# Walking through a nanobody interface with a VapC toxin

The target is a VapC family toxin from an Actinomycetes bacterium: MTFLDAYGLIALVVDGPAADEVQALLRSGDGRVVTVNLAEAVDVATRVHGASGKDLRSVIEPLLLSRSLVSVVSDEQQAWVAGELRAQHYDRRAQALSLADCFLIAHALADGAAIATADPAVAHVARVENVDLVPLPDSAGRRP

The starting binder is a nanobody: EVQLVESGGGLVQAGGSLRLSCVASGITLDDFFNAWYRQPPGNERDWVATIVGSGTFYADSVKGRFTVSRDNAKNTLYLQMNSLEPEDTATYYCWDLMDKIWGQGTLVTVSS

Here is the predicted structure of the unmutated complex.
Amino acid sequence: MTFLDAYGLIALVVDGPAADEVQALLRSGDGRVVTVNLAEAVDVATRVHGASGKDLRSVIEPLLLSRSLVSVVSDEQQAWVAGELRAQHYDRRAQALSLADCFLIAHALADGAAIATADPAVAHVARVENVDLVPLPDSAGRRP
Amino acid sequence: EVQLVESGGGLVQAGGSLRLSCVASGITLDDFFNAWYRQPPGNERDWVATIVGSGTFYADSVKGRFTVSRDNAKNTLYLQMNSLEPEDTATYYCWDLMDKIWGQGTLVTVSS
């Protein structure tokens, strides 16, 4: 079981270096996404990559319906954990950890799951919290 | 090299049927995720249908009328279009998620 951040989801629409590794997780049925990270993927794909939310949905929705990708919804307990993670680890300059990424980490902790990410901040906090990491390549081929 | 080639388009009267084909060359169609899109004249591209694994999924506008299928032995994706309406007039494209490539398109014109 492996949770994807927004970067991993966007790789399914853009030709990114992580695309093959993300697709392998989806083929095995191992891929998970928290609904807040799905929301972040829609926002970033639109604002940063110029993709439409319609195009992203046309890829993501069939994956969810087929259960090749499984979405999870956060409850109050997850919100408390995510908030505490951000309060503990956030630093604007050194560790610009988004709240959405804190929900990702909270779910991985609760389920004993891995996190697939290219984000150094997420990777650092995952290691500190003893969450298994699947390092994904960024646009330069670097892995956190 | 790597290509997706759509065929089977043409002129058809409303209520008619067509079967589109998309043949892959230079790659093997993955049995994971393939899709059909269409671009009506002067409009944006719209999603039509997706096959992922053994599951099939459709836009509301075509549900019940169109059927997507894949023949791995022939390296071919199909779209069976029944009960065609003038609003189905578009250039139809196939798409492969694995390689993120598009075909050249095949034109379907539905006359009333």

The site is mostly helical. The target's Leu26, Val59, Pro62 and Leu63 offer hydrophobic surface, with charges at Arg27, Lys54 and Asp55. All three binder CDR loops make contact, as does the framework. Numbering is sequential along each chain, not an antibody scheme, and every swap is in the binder. Nothing here is measured: structures and effects on binding are all computed.

## Trial 1: aspartate 30 to tryptophan, phenylalanine 57 to histidine

Asp30 in CDR1 forms a salt bridge with target Arg27, and Phe57 in CDR2 rests on target Leu65 and Ser66. This variant should bind far less avidly than the running best, which is the starting design. No reliable pose emerges, so neither swap can be singled out.

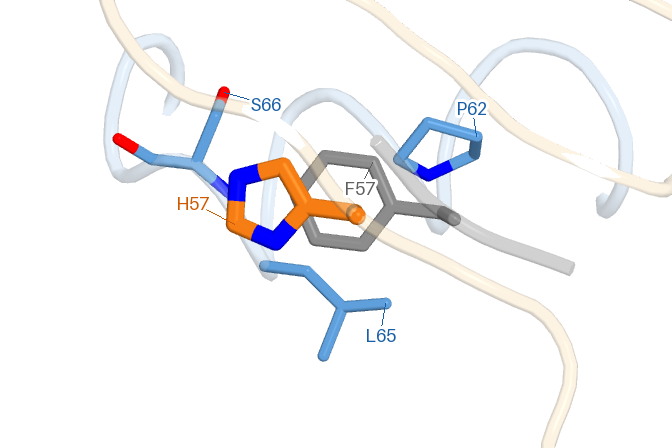
Phenylalanine 57 to histidine near target Pro62, Leu65 and Ser66, with the old side chain gray, the new one orange and the target blue. Each close-up shows one of several predicted models, with close polar atoms joined by dashes; the description keeps to bonds found in a majority of the models.

## Trial 2: aspartate 30 to glutamate, threonine 50 to leucine

Asp30 pairs with target Arg27, while Thr50 in CDR2 touches target Pro62. One would expect much weaker binding from this variant. Its placement is uncertain, but since glutamate keeps the charge, crowding by leucine is the likelier problem.

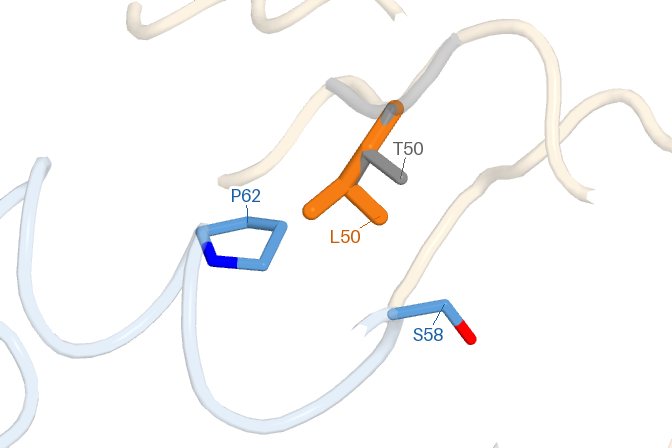
Threonine 50 to leucine, overlaid on the earlier pose, near target Ser58 and Pro62.

## Trial 3: aspartate 30 to tyrosine, phenylalanine 57 to arginine

The old side chains again meet target Arg27, Leu65 and Ser66. Predicted affinity turns out far lower. There is no trustworthy pose, though arginine plausibly suits a leucine neighbor poorly.

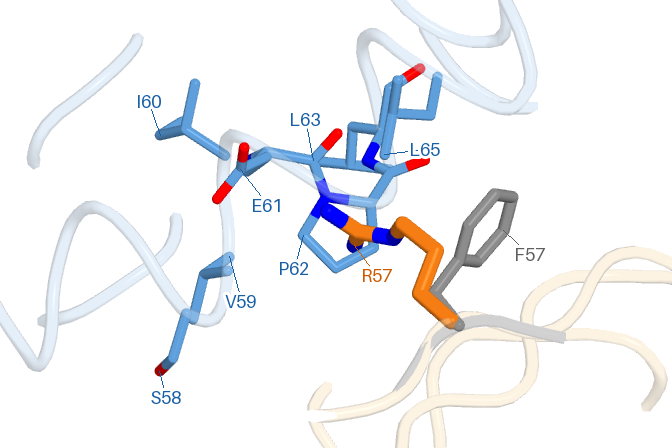
Phenylalanine 57 to arginine, overlaid on the earlier pose, near target Pro62, Leu63 and Leu65.

## Trial 4: phenylalanine 33 to tyrosine, lysine 100 to glutamine

Phe33 in CDR1 covers target Val59, Pro62 and Leu63; Lys100 in CDR3 lies against target Val13 and Asp15. According to the prediction, the binder now holds the target better, and it becomes the running best.

Tyr33 keeps the packing and hydrogen-bonds to the target backbone at Ser58 and Val59, while Gln100 does so at Leu12 and Asp15. Together these bonds probably outweigh two losses: binder Asp31's salt bridge to target Arg27 and binder Leu97's contact with target Leu12.

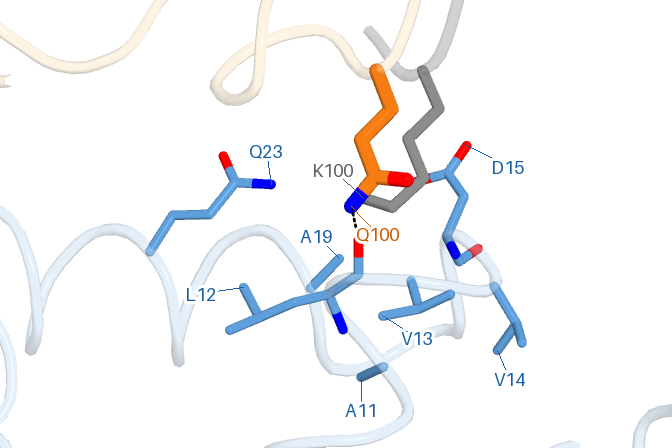
Lysine 100 to glutamine near target Leu12, Val13 and Asp15.

## Trial 5: phenylalanine 32 to threonine, glutamine 100 to tryptophan

Phe32 in CDR1 lies on target Leu26, Arg27 and Ser68; Gln100 makes its new backbone bonds. The variant is computed to bind far less strongly. Thr32 makes no lasting contact, Trp100 drops the bond to target Asp15, and Asp30 loses its salt bridge. Threonine is probably too small to replace the ring.

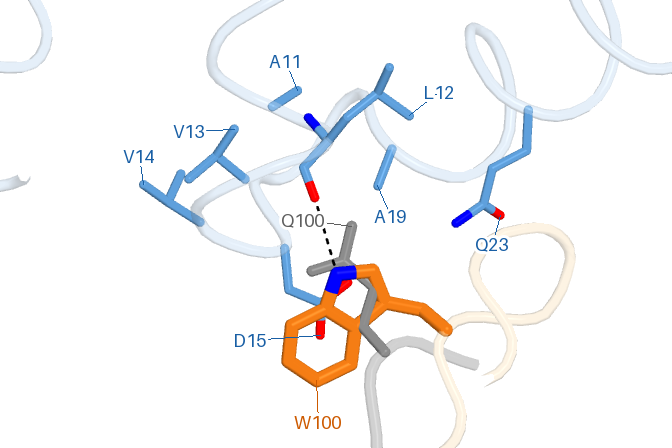
Glutamine 100 to tryptophan near target Leu12 and Asp15.

## Trial 6: aspartate 30 to glutamate, tryptophan 95 to leucine

Asp30 pairs with target Arg27, and Trp95 in CDR3 touches target Val59. The prediction is a looser binder than the running best. Glu30 preserves the bridge, but Leu95 loses touch with the target. Although binder Leu97 now meets Val59, the missing ring seems the likelier cost.

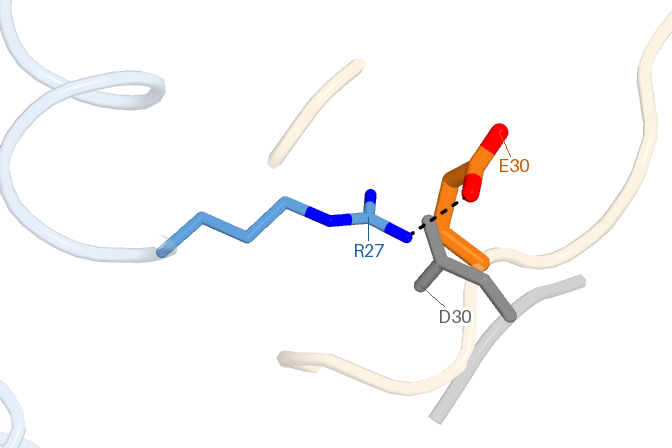
Aspartate 30 to glutamate beside target Arg27.

## Trial 7: threonine 50 to asparagine, valine 52 to isoleucine

Both CDR2 residues touch target Pro62, and Val52 also reaches Ser66. This binder should bind far less avidly. It finds no convincing pose; perhaps the fit around the proline leaves little spare room.

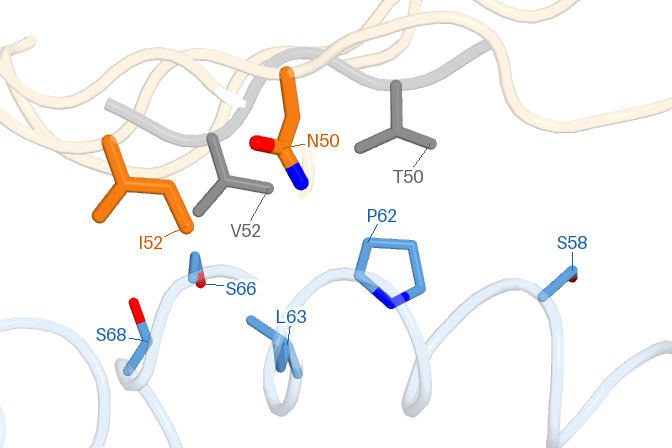
Valine 52 to isoleucine and threonine 50 to asparagine near target Pro62 and Ser66.

## Trial 8: glycine 55 to glutamate, methionine 98 to serine

Gly55 in CDR2 has no stable contact, and Met98 in CDR3 only grazes target Asp20, Gln23 and Arg27. One would expect this variant to bind more tightly, and it becomes the running best. Glu55 lies against target Ser66, while Ser98 brushes Gln23. The added contact may help, as may removing an underused hydrophobic side chain.

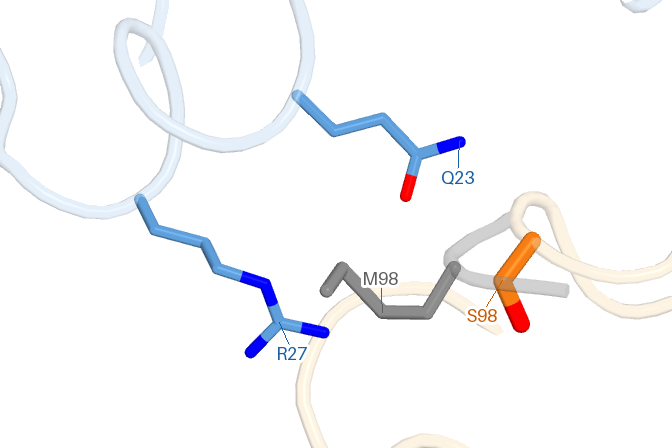
Methionine 98 to serine near target Gln23 and Arg27.

## Trial 9: aspartate 31 to arginine, leucine 97 to alanine

In the running best, Asp31 again pairs with target Arg27, and Leu97 touches target Leu12. Modelled affinity comes out far lower. Without a dependable pose, repulsion between the arginines and lost hydrophobic packing are both only guesses.

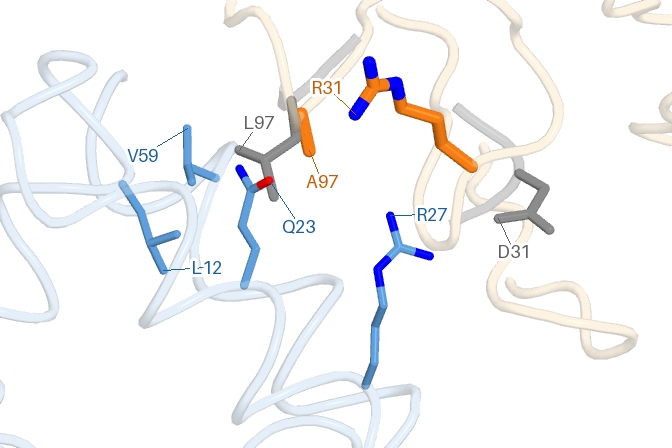
Leucine 97 to alanine and aspartate 31 to arginine near target Leu12 and Arg27.

## Trial 10: phenylalanine 32 to leucine, tyrosine 33 to threonine, phenylalanine 57 to proline, leucine 97 to aspartate

The three rings span the target from Leu26 across Val59 and Pro62 to Leu65, and Leu97 meets target Leu12. The prediction makes this binder much worse at holding the target. No clear pose survives, perhaps because so much hydrophobic surface disappears at once.

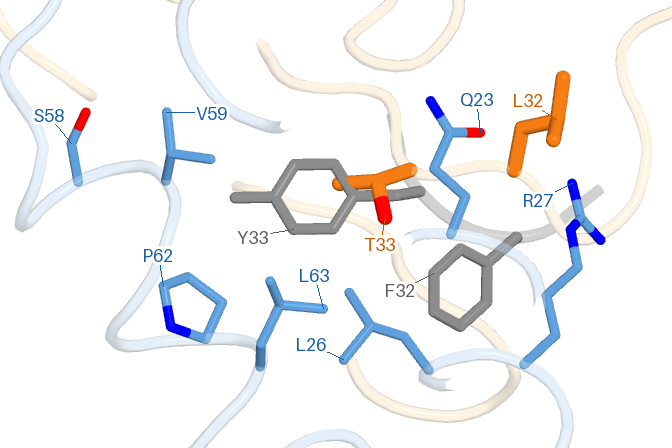
Tyrosine 33 to threonine and phenylalanine 32 to leucine, overlaid on the earlier pose, near target Leu26, Val59 and Leu63.

## Trial 11: phenylalanine 32 to leucine, glutamate 55 to glutamine, phenylalanine 57 to methionine, aspartate 99 to tyrosine

Phe32 touches target Leu26, Arg27, Leu63 and Ser68. Glu55 and Phe57 share target Ser66, and Asp99 in CDR3 skims target Asp15. Computed binding is far weaker than for the running best.

Leu32 no longer reaches Leu63 or Ser68, and Met57 misses Ser66. Gln55 keeps its contact, and Tyr99 makes no steady one. The flexible replacements seem to cover less than the rings did.

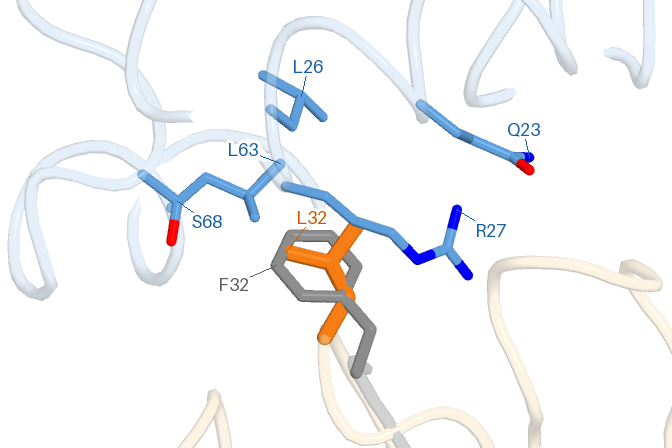
Phenylalanine 32 to leucine near target Leu26, Arg27, Leu63 and Ser68.

## Trial 12: threonine 28 to isoleucine, aspartate 30 to asparagine, phenylalanine 32 to tryptophan, aspartate 99 to tyrosine

Thr28 in CDR1 has no regular partner, Asp30 pairs with target Arg27, Phe32 covers the Leu26 patch, and Asp99 skims target Asp15. The binder is predicted to be tighter and becomes the running best.

Trp32 keeps the old ring's partners, and Asn30 trades the salt bridge for a hydrogen bond to target Gln23. Ile28 and Tyr99 add little contact. Binder Arg45 gains a bridge to target Asp55, while Tyr33 and Gln100 lose their bonds to target Ser58 and Asp15, respectively. The larger ring may fill the patch better, but no swap is tested alone.

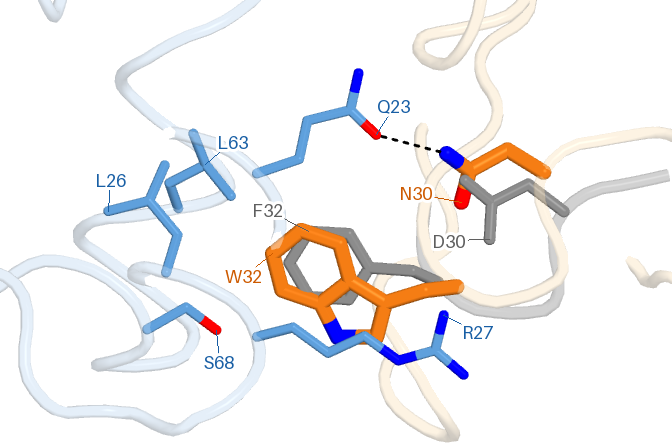
Phenylalanine 32 to tryptophan and aspartate 30 to asparagine near target Gln23, Leu26, Arg27 and Leu63.

## Trial 13: tyrosine 33 to lysine, glutamate 55 to leucine, phenylalanine 57 to leucine, serine 98 to glutamate

Tyr33 sits on target Val59 and Leu63, Glu55 and Phe57 meet target Ser66, and Ser98 brushes target Asp20 and Gln23. The variant should bind far less avidly. Its pose is unresolved, but lysine on hydrophobic surface and glutamate near an aspartate are both plausible penalties.

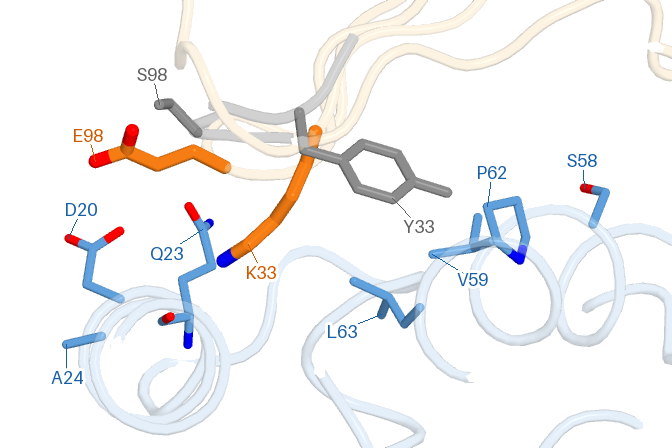
Tyrosine 33 to lysine and serine 98 to glutamate, overlaid on the earlier pose, near target Asp20, Val59 and Leu63.

## Trial 14: aspartate 31 to lysine, tyrosine 33 to phenylalanine, phenylalanine 57 to tyrosine, tyrosine 99 to phenylalanine

Asp31 pairs with target Arg27, Tyr33 bonds to target Val59, Phe57 covers target Pro62, Leu65 and Ser66, and Tyr99 grazes target Asp15. One would expect much weaker binding.

Lys31 and Phe99 make no lasting contact, and Phe33 packs without the hydrogen bond. Tyr57 bonds to the backbone of Leu65 and Ser66 but leaves Pro62. The charge reversal and the hydroxyl missing from position 33 probably outweigh those new bonds.

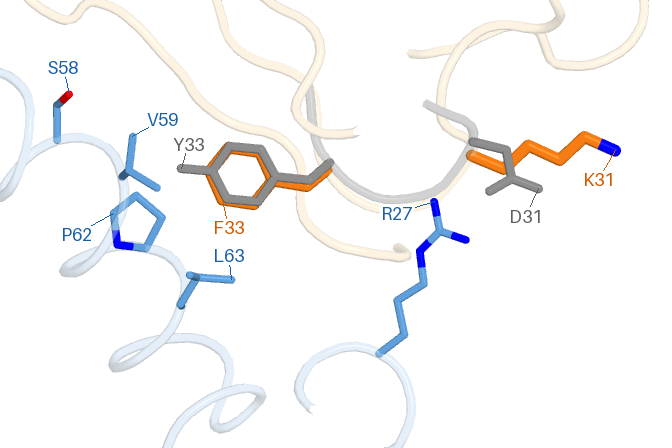
Tyrosine 33 to phenylalanine and aspartate 31 to lysine near target Arg27, Val59 and Leu63.

## Trial 15: threonine 50 to histidine, serine 98 to alanine

Thr50 touches target Pro62, while Ser98 is marginal beside target Asp20 and Gln23. Predicted affinity turns out far lower, with no credible pose. Like leucine and asparagine before it, histidine may be too big for position 50.

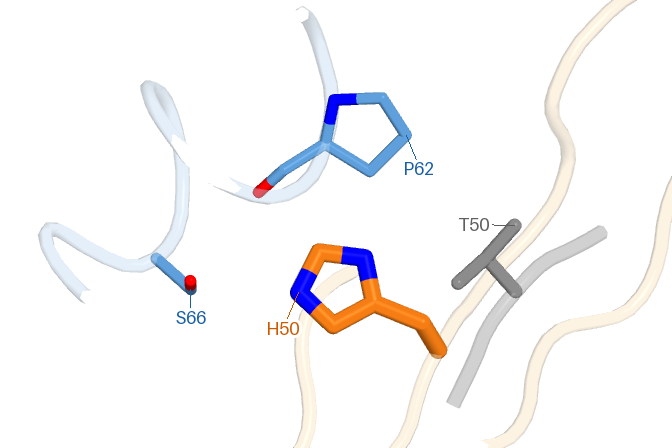
Threonine 50 to histidine near target Pro62 and Ser66.

## Trial 16: valine 52 to alanine, glutamate 55 to asparagine, phenylalanine 57 to valine, serine 98 to tyrosine

The three CDR2 residues surround target Ser66, with Val52 and Phe57 also on Pro62; Ser98 brushes target Asp20. According to the prediction, this binder holds the target much less well.

Ala52 loses Pro62, while Asn55 and Val57 keep their partners and Tyr98 leans on Asp20. In the framework, Arg45 loses its bridge and Trp47 its contact with target Ser58. Shrinking CDR2's side chains may loosen the wider fit.

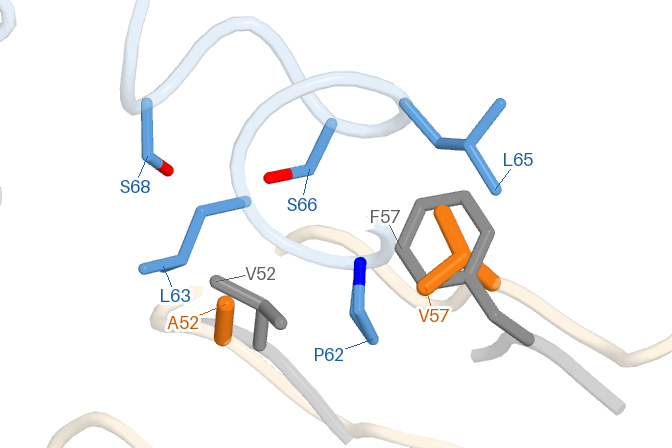
Phenylalanine 57 to valine and valine 52 to alanine near target Pro62, Leu65 and Ser66.

## Trial 17: tryptophan 32 to glutamine, phenylalanine 57 to glutamine

Trp32 covers the target's Leu26 and Leu63, and Phe57 its Pro62 and Leu65. The variant is modelled to bind far less strongly. No secure pose appears, and polar amides probably substitute poorly for rings on these patches.

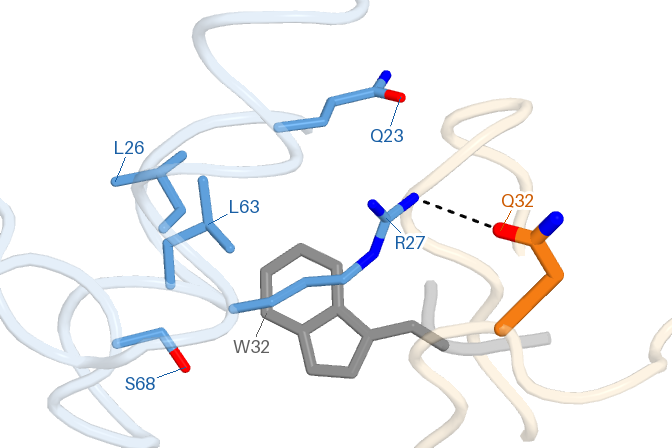
Tryptophan 32 to glutamine near target Leu26, Arg27 and Leu63.

## The resulting design

The overall best comes from trial 12 and also carries the swaps of trials 4 and 8. It is predicted to bind far better than the start, with a confidently modelled interface.

Its sequence is: EVQLVESGGGLVQAGGSLRLSCVASGIILNDWYNAWYRQPPGNERDWVATIVGSETFYADSVKGRFTVSRDNAKNTLYLQMNSLEPEDTATYYCWDLSYQIWGQGTLVTVSS

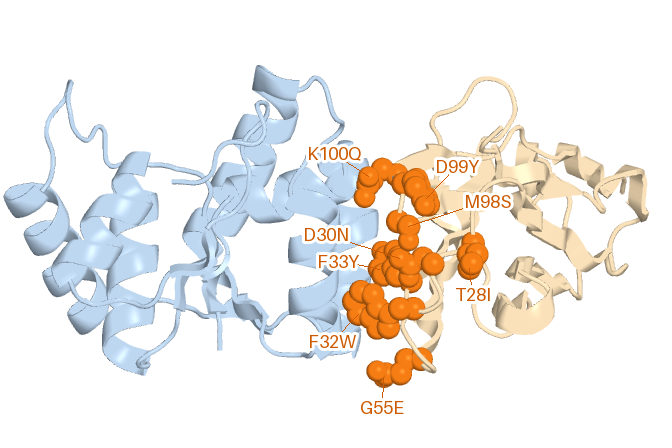
The whole complex, with the target pale blue, the binder pale orange and side chains that differ from the start as orange spheres.

## What this target wants

The predictions favor aromatic rings on the target's hydrophobic patches: binder Trp32 on Leu26 and Leu63, Phe57 on Pro62 and Leu65, and Trp95 on Val59. Tyrosine suits position 33 because it both packs and bonds to the target backbone. Compact Thr50 and Val52 suit target Pro62, and hydrophobic Leu97 suits target Leu12.

Around that core, the predictions favor polar partners: binder Asp31 for target Arg27, Asn30 for Gln23, Glu55 beside Ser66, and Gln100 near Leu12. The untested framework residues Tyr37, Arg45, Asp46 and Trp47 engage target Lys54, Asp55 and Ser58.

Since swaps always come in groups, each preference is an inference. The predictions argue against removing the rings, replacing Phe57 even with tyrosine, enlarging position 50, or putting a positive charge at position 31.